The target is the RNA polymerase sigma-70 factor from Carboxylicivirga, possibly just one domain of it.

Target sequence: MRPSSNEQKLFNDLKSSDKRAFDSLFKLYYTPLCRFALTIIRSESMAEEAVQDTFVHLWEKRTKITQATNVKSYLFKSVYNQCLWLIKKNKTQRFYENKYALEAPTELSDEEQQNWEAFKTYIQSAVSNLPDKCRQIFLLRRYEGLTNTEIAEYLNLSIKTVDNQLSIAIHKLKKELHPHIKNLIIVIFIGNL

Starting minibinder sequence: MTEKERLEQRLKRLLESRQEHYEIATDPDVDEEVSLNAMIQVGYLAARIFVAMAKLAEIEAAE

All structures here are models, and every statement about binding is a prediction drawn from a modeled interface, not a measurement.

Trial 1 makes the change F50L in the binder's second helix, and predicted binding is improved. The phenylalanine only grazes target N115 and L184, whereas the leucine rests against target I188. Nearby, the backbone of binder A47 gains a hydrogen bond to target N115, and binder M53 reaches target G191. A smaller, branched hydrophobic side chain may let this end of the helix settle more closely than the ring does. F50L is carried forward.

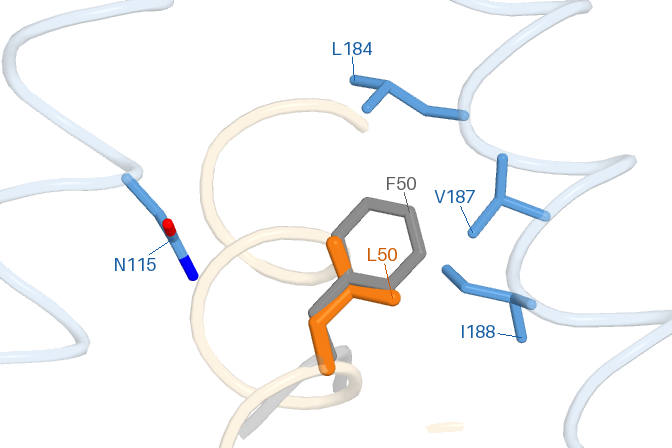
F50L beside target N115, L184, V187 and I188, with the old side chain in gray, the new one in orange and target residues in blue. These views use one predicted model apiece and draw its polar contacts as dashes; only those that persist from model to model count as bonds in the text.

Trial 2 tries L15K in the first helix, which is predicted to destabilize the complex relative to the best design so far. Leucine and lysine both make only glancing contact with target I188 and N192, so the position's own contacts explain little. The losses appear on the other helix, where binder A47 gives up its hydrogen bond to target N115 and its contact with target W116, suggesting an indirect effect on how the binder sits. L15 stays.

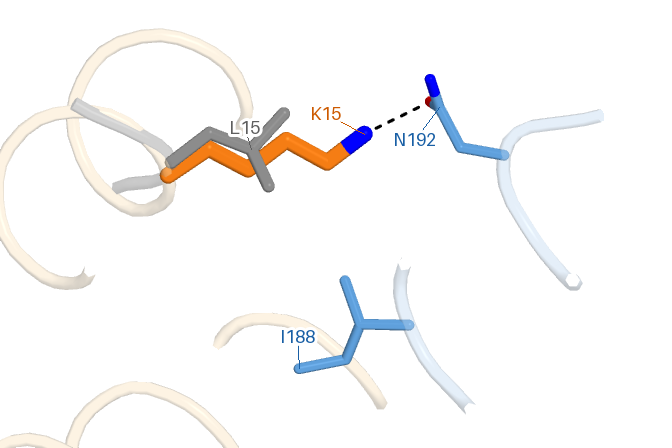
L15K with target I188 and N192.

In trial 3, A25E makes the design far less likely to bind, by the model. The alanine, on the first helix, lightly brushes target K174. A glutamate might be expected to pair with that lysine, but the model cannot place this variant on the target with confidence, so there are no new contacts to interpret. One possibility is that the position has too little room for a longer, charged side chain. The change is dropped.

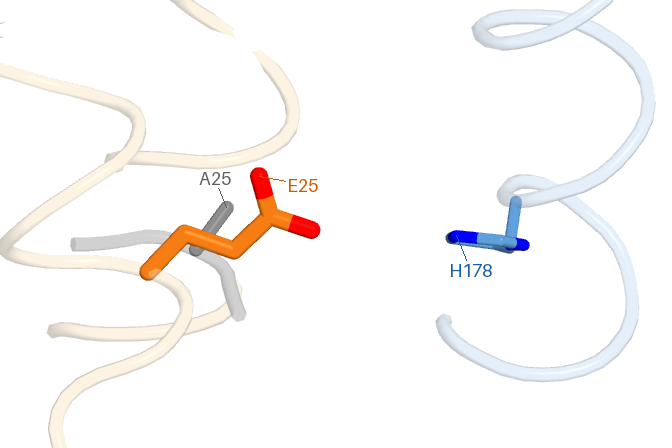
A25E with target H178.

Trial 4 combines H21N+V30A, and the result is superior by the score. In the first helix, H21 lies against the target's aromatic F36 and Y80, while the smaller asparagine just skims target T39. In the loop between the helices, V30 contacts target K77, and the alanine meets target M1 instead.

The whole binder shifts. Binder E20 gains a salt bridge to target R35, I24 meets target M1, and D27 hydrogen-bonds to the backbone of that methionine. In exchange, binder S35 and I40 lose their packing with target K174 and I123, respectively, and the bond from binder A47 to target N115 goes. Smaller side chains may permit a better overall seating, but neither change is tested alone, so the credit belongs to the pair. Both are kept.

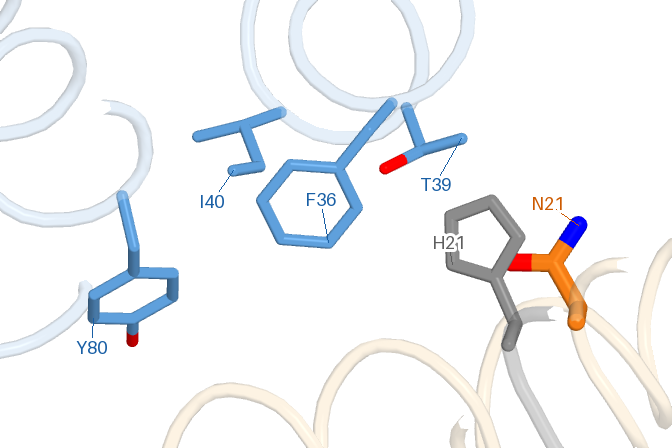
H21N with target F36, T39, I40 and Y80.

Trial 5 introduces V51S in the second helix, and predicted binding is essentially unchanged. The valine sits against target E111 and E112. The serine keeps those contacts and adds hydrogen bonds to the target's E111 backbone and to N115, while binder A30 loses touch with target M1 and binder N37 with target Y80. A hydroxyl suits these polar surroundings, but new hydrogen bonds replace bonds to water and need not bring a net gain. V51 is retained.

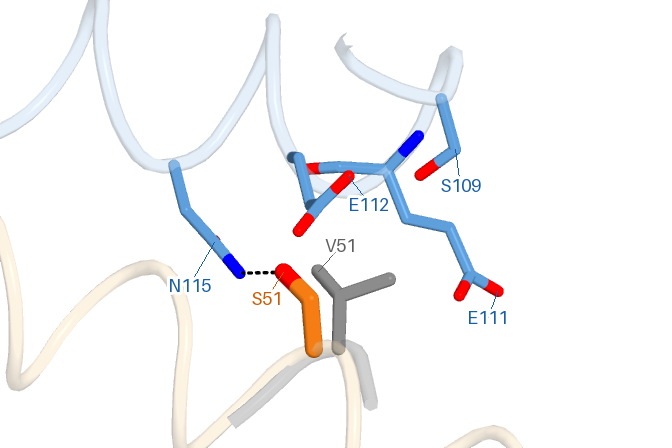
V51S with target S109, E111, E112 and N115.

With L50K, in trial 6, the design is predicted to bind worse. In the current pose the leucine only grazes target V187, and the lysine makes an equally faint contact with target N115. Binder I40 regains target I123, but binder I24 and D27 lose their hold on target M1. Together with trial 1, this suggests that position 50 favors a moderately sized hydrophobic residue over a ring or a charge, even when its direct contact is light. The leucine remains.

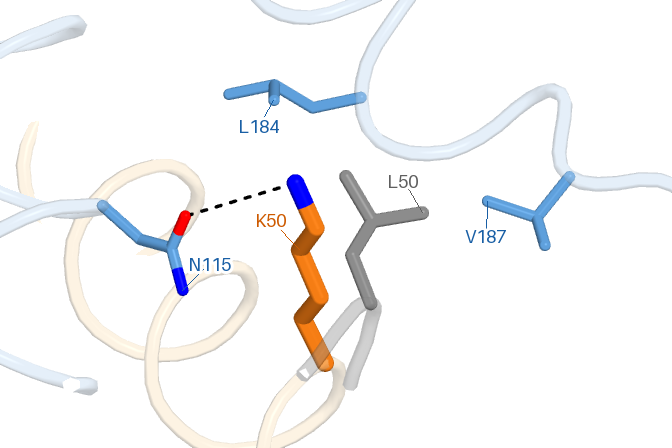
L50K with target N115, L184 and V187.

Trial 7 tests I24K in the first helix, and predicted binding is sharply reduced. The isoleucine lies against target M1, whereas the lysine finds no lasting partner. The binder moves, losing the salt bridge from its E20 to target R35 and the contacts of its D27 with target M1. The second helix picks up packing with target K174, I123 and P105, evidently not enough to compensate. The isoleucine probably supplies a nonpolar support for the target's N-terminus that a charged side chain cannot. I24K is discarded.

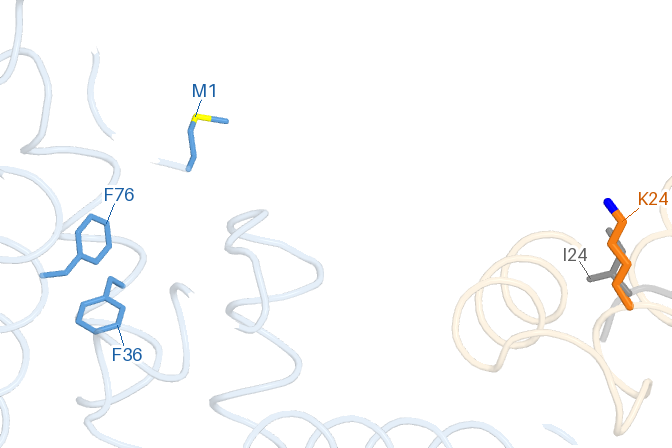
I24K with target M1, F36 and F76.

Trial 8 brings R18I, also in the first helix, and it is predicted to stabilize the complex. The arginine leans on target I188, and the isoleucine fits against I185 and F189 on the same hydrophobic stretch of target helix. Binder L15 and Q19 now reach target F189 too, and binder I40 recovers target I123, although packing between binder D27 and target M1, and between binder Y44 and target F119, is lost. The likely benefit is that a nonpolar side chain covers this greasy surface without bringing a charge to it. R18I joins the best design so far.

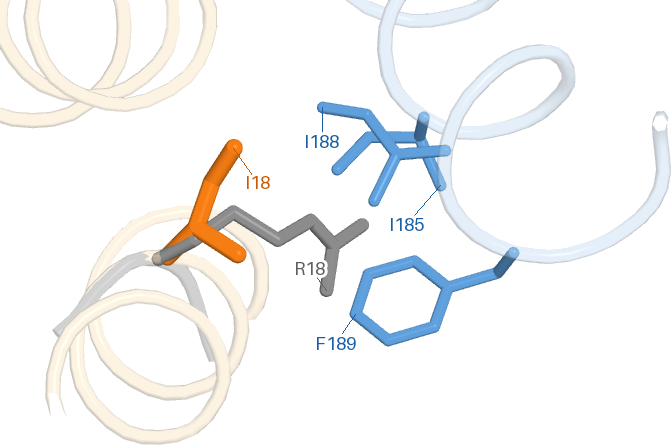
R18I with target I185, I188 and F189.

Trial 9 returns to L15K, now alongside I18, and the design is about as likely to bind as before, by the model. The leucine contacts target F189, and the lysine contacts both I188 and F189, presumably through the hydrocarbon part of its side chain. Binder D27 also regains packing with target M1. The change that was unfavorable in trial 2 is tolerated here, so its effect appears to depend on the pose and the neighboring residues. With nothing gained, L15 stays.

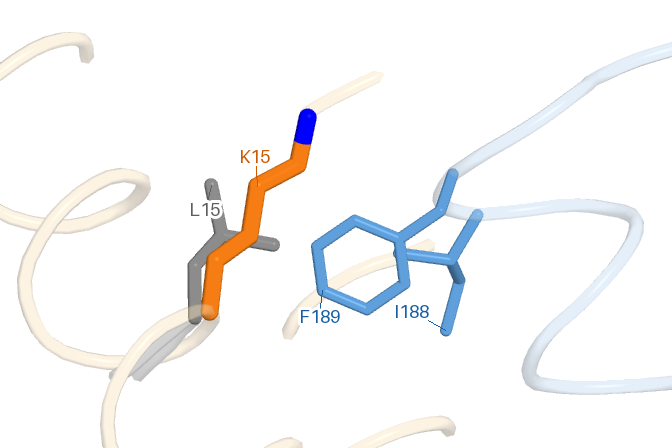
L15K with target I188 and F189.

K12R, in trial 10, leaves predicted binding about where it was. Neither side chain at this first-helix position holds a steady contact with the target, and the positive charge is preserved. A salt bridge appears between binder K55 and target E111, and binder N37 loses contact with target Y80, with no evident net effect. The change is not adopted.

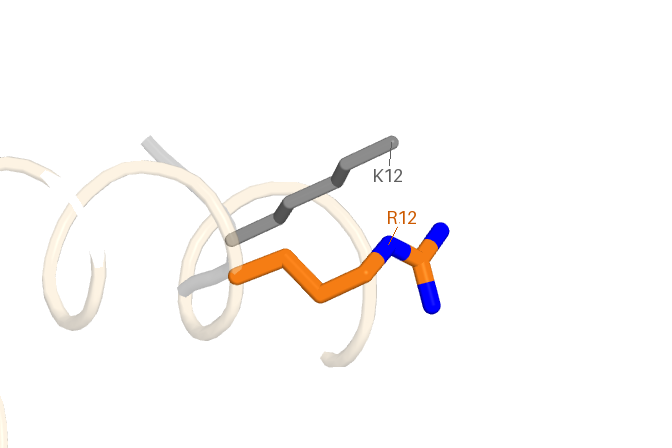
K12R, with no target residue close enough to be drawn.

Trial 11 makes R10K in the same helix, and the two designs are level by the score. The arginine only brushes target E112, while the lysine forms a salt bridge with it. Binder N37 again loses target Y80. An ion pair at the edge of an interface competes with water, which may be why this one adds so little. R10 is left in place.

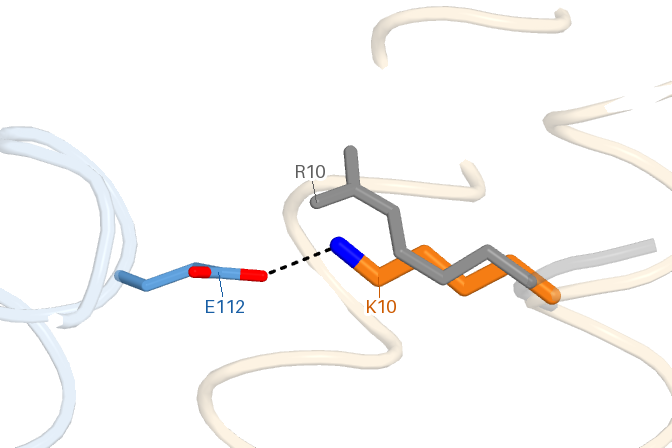
R10K with target E112.

In trial 12, A46G is predicted to bind about as well as the best design so far. The alanine's methyl group, on the second helix, rests on target L184, and the glycine has only faint contact with target L184 and I188. Binder Q19 and N37 lose target F189 and Y80, respectively, while binder D27 regains packing with target M1. The methyl group seems dispensable in the model, although glycine generally makes a helix less stable. The alanine is kept.

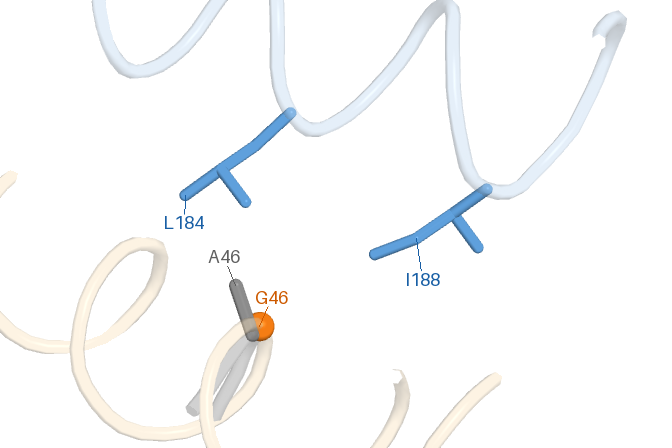
A46G with target L184 and I188.

Trial 13 changes the second helix with Q41E, and the design is more likely to bind, by the model. The glutamine contacts target T39 and hydrogen-bonds to target R42. The glutamate, nearly identical in shape, keeps the T39 contact and turns the hydrogen bond into a salt bridge. Binder D27 also settles back against target M1. The gain plausibly comes from adding a complementary charge where the side chain already fits. Q41E is carried forward.

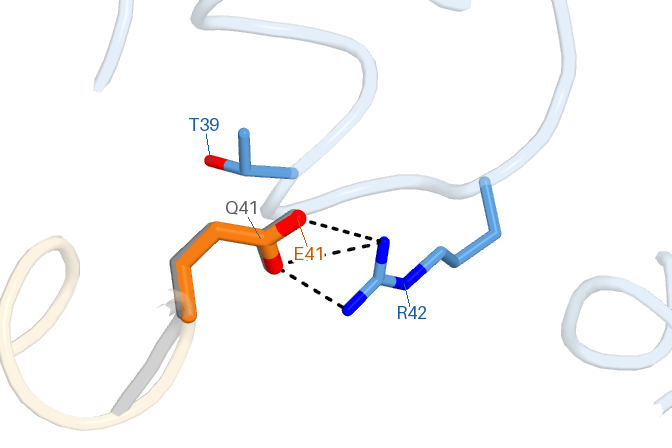
Q41E with target T39 and R42.

Trial 14 pairs E32D+M39W in the second helix, and this design is inferior by the score. The shorter aspartate keeps target I170 and gains a salt bridge to target K174, but gives up the glutamate's hydrogen bond to target S167. The methionine stretches along target K174, L177, H178 and I181, whereas the tryptophan keeps only H178 and I181, with a hydrogen bond to the histidine.

Binder Y44 and L50 gain packing, but binder L15 and I18 come away from the target's I185 and F189 patch. The rigid, bulky ring may pry the first helix off that surface, though its effect cannot be separated from that of E32D. Neither change is kept.

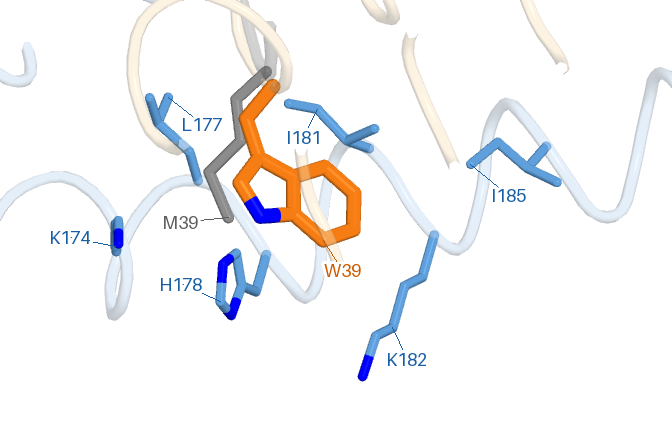
M39W with target K174, L177, H178, I181, K182 and I185.

Trial 15 applies I18Q+E20R to the first helix, and predicted binding is reduced. The glutamine only skims target I185 and I188, where the isoleucine sat firmly against I185 and F189. The arginine at position 20 has no steady partner, and it replaces a salt bridge to target R35 with a like charge. Binder L15 loses target F189, and binder I24 and D27 lose contacts with target M1, despite gains that include a hydrogen bond from binder Y22 to target H178. Either change could account for the decline, and both are dropped.

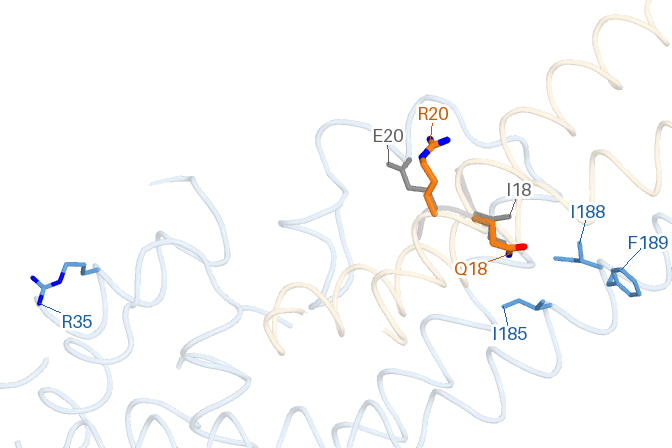
I18Q+E20R with target R35, I185, I188 and F189.

In trial 16, E33W+V51K, at opposite ends of the second helix, is predicted to destabilize the complex. E33 forms salt bridges with target K77 and R141. The tryptophan spreads across target Y80, F138, R141, R142, L166 and I170, but cannot replace those charge pairs. The lysine at position 51 leaves the valine's partners, target E111 and E112, despite their opposite charge, and only grazes target P105 and L108.

Binder I24 gains target F36 and F76 and binder N37 bonds to target Y80, while binder A30, E32 and V34 lose contacts with target M1, S167 and F76, respectively. Broader packing apparently fails to repay what is lost, though neither change can be blamed alone. The pair is set aside.

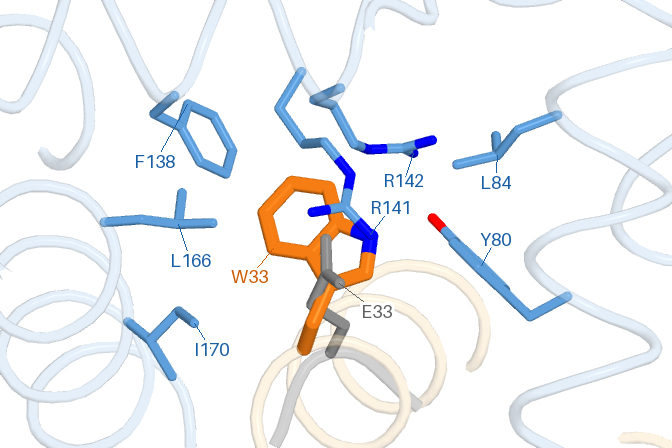
E33W with target Y80, L84, F138, R141, R142, L166 and I170.

Trial 17 tests R10L, with no appreciable change in predicted binding. In this pose neither the arginine nor the leucine keeps a steady target contact. Binder R48 gains a salt bridge to target E112, and binder Y44 meets target A104. With arginine, lysine and leucine all faring alike, position 10 appears to contribute little. The change is not taken up.

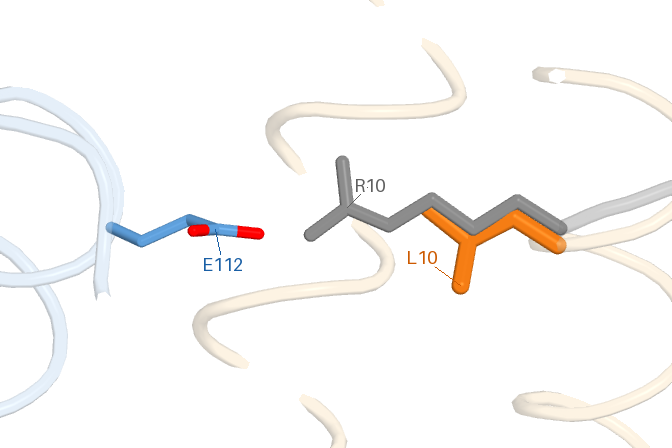
R10L with target E112.

The best design overall is the one from trial 13, which carries R18I+H21N+V30A+Q41E+F50L. It is predicted to bind far better than the starting design, and its interface is modeled with confidence.

Final sequence: MTEKERLEQRLKRLLESIQENYEIATDPDADEEVSLNAMIEVGYLAARILVAMAKLAEIEAAE

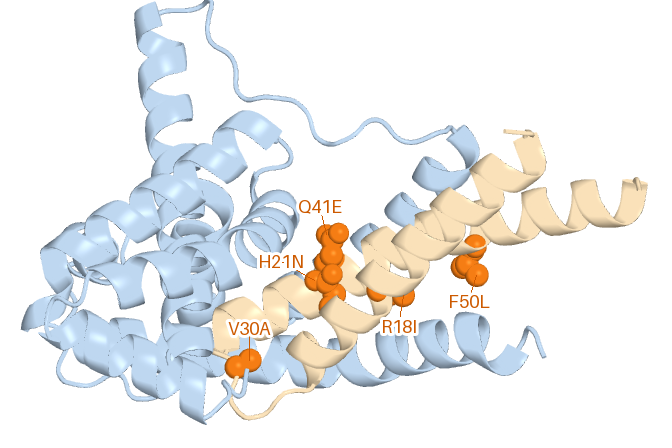
The whole final complex, with the target in pale blue, the binder in pale orange and the side chains that differ from the start as orange spheres.

Against this target, the predictions favor a binder that covers the hydrophobic helix face running from target I170 to F189 with well-fitting nonpolar side chains. Binder L36, M39, V42, A46 and I49 line it from the second helix, and L15, I18 and Y22 from the first, while binder I40, Y44 and A47 cover the region of target W116 and I123. Single changes support isoleucine over arginine at binder position 18, leucine over phenylalanine or lysine at 50, and isoleucine over lysine at 24, next to target M1. The smaller N21 and A30 are favored as a pair.

Around this core, the predictions favor acidic side chains facing the target's basic ones. The clearest case is binder E41 with target R42, and the final model also pairs binder E20 with target R35, D29 with R2, D31 with K77, and E33 with K77 and R141. Binder positions 10 and 12 tolerate the changes tried, as do glycine at 46 and serine at 51, without a predicted gain. The changes most strongly disfavored are lysine at binder position 24 and glutamate in place of the small A25. Tryptophan at 33 or 39, and removing the nonpolar side chain at 18 while reversing the charge at 20, also look best avoided, although that evidence comes only from paired changes.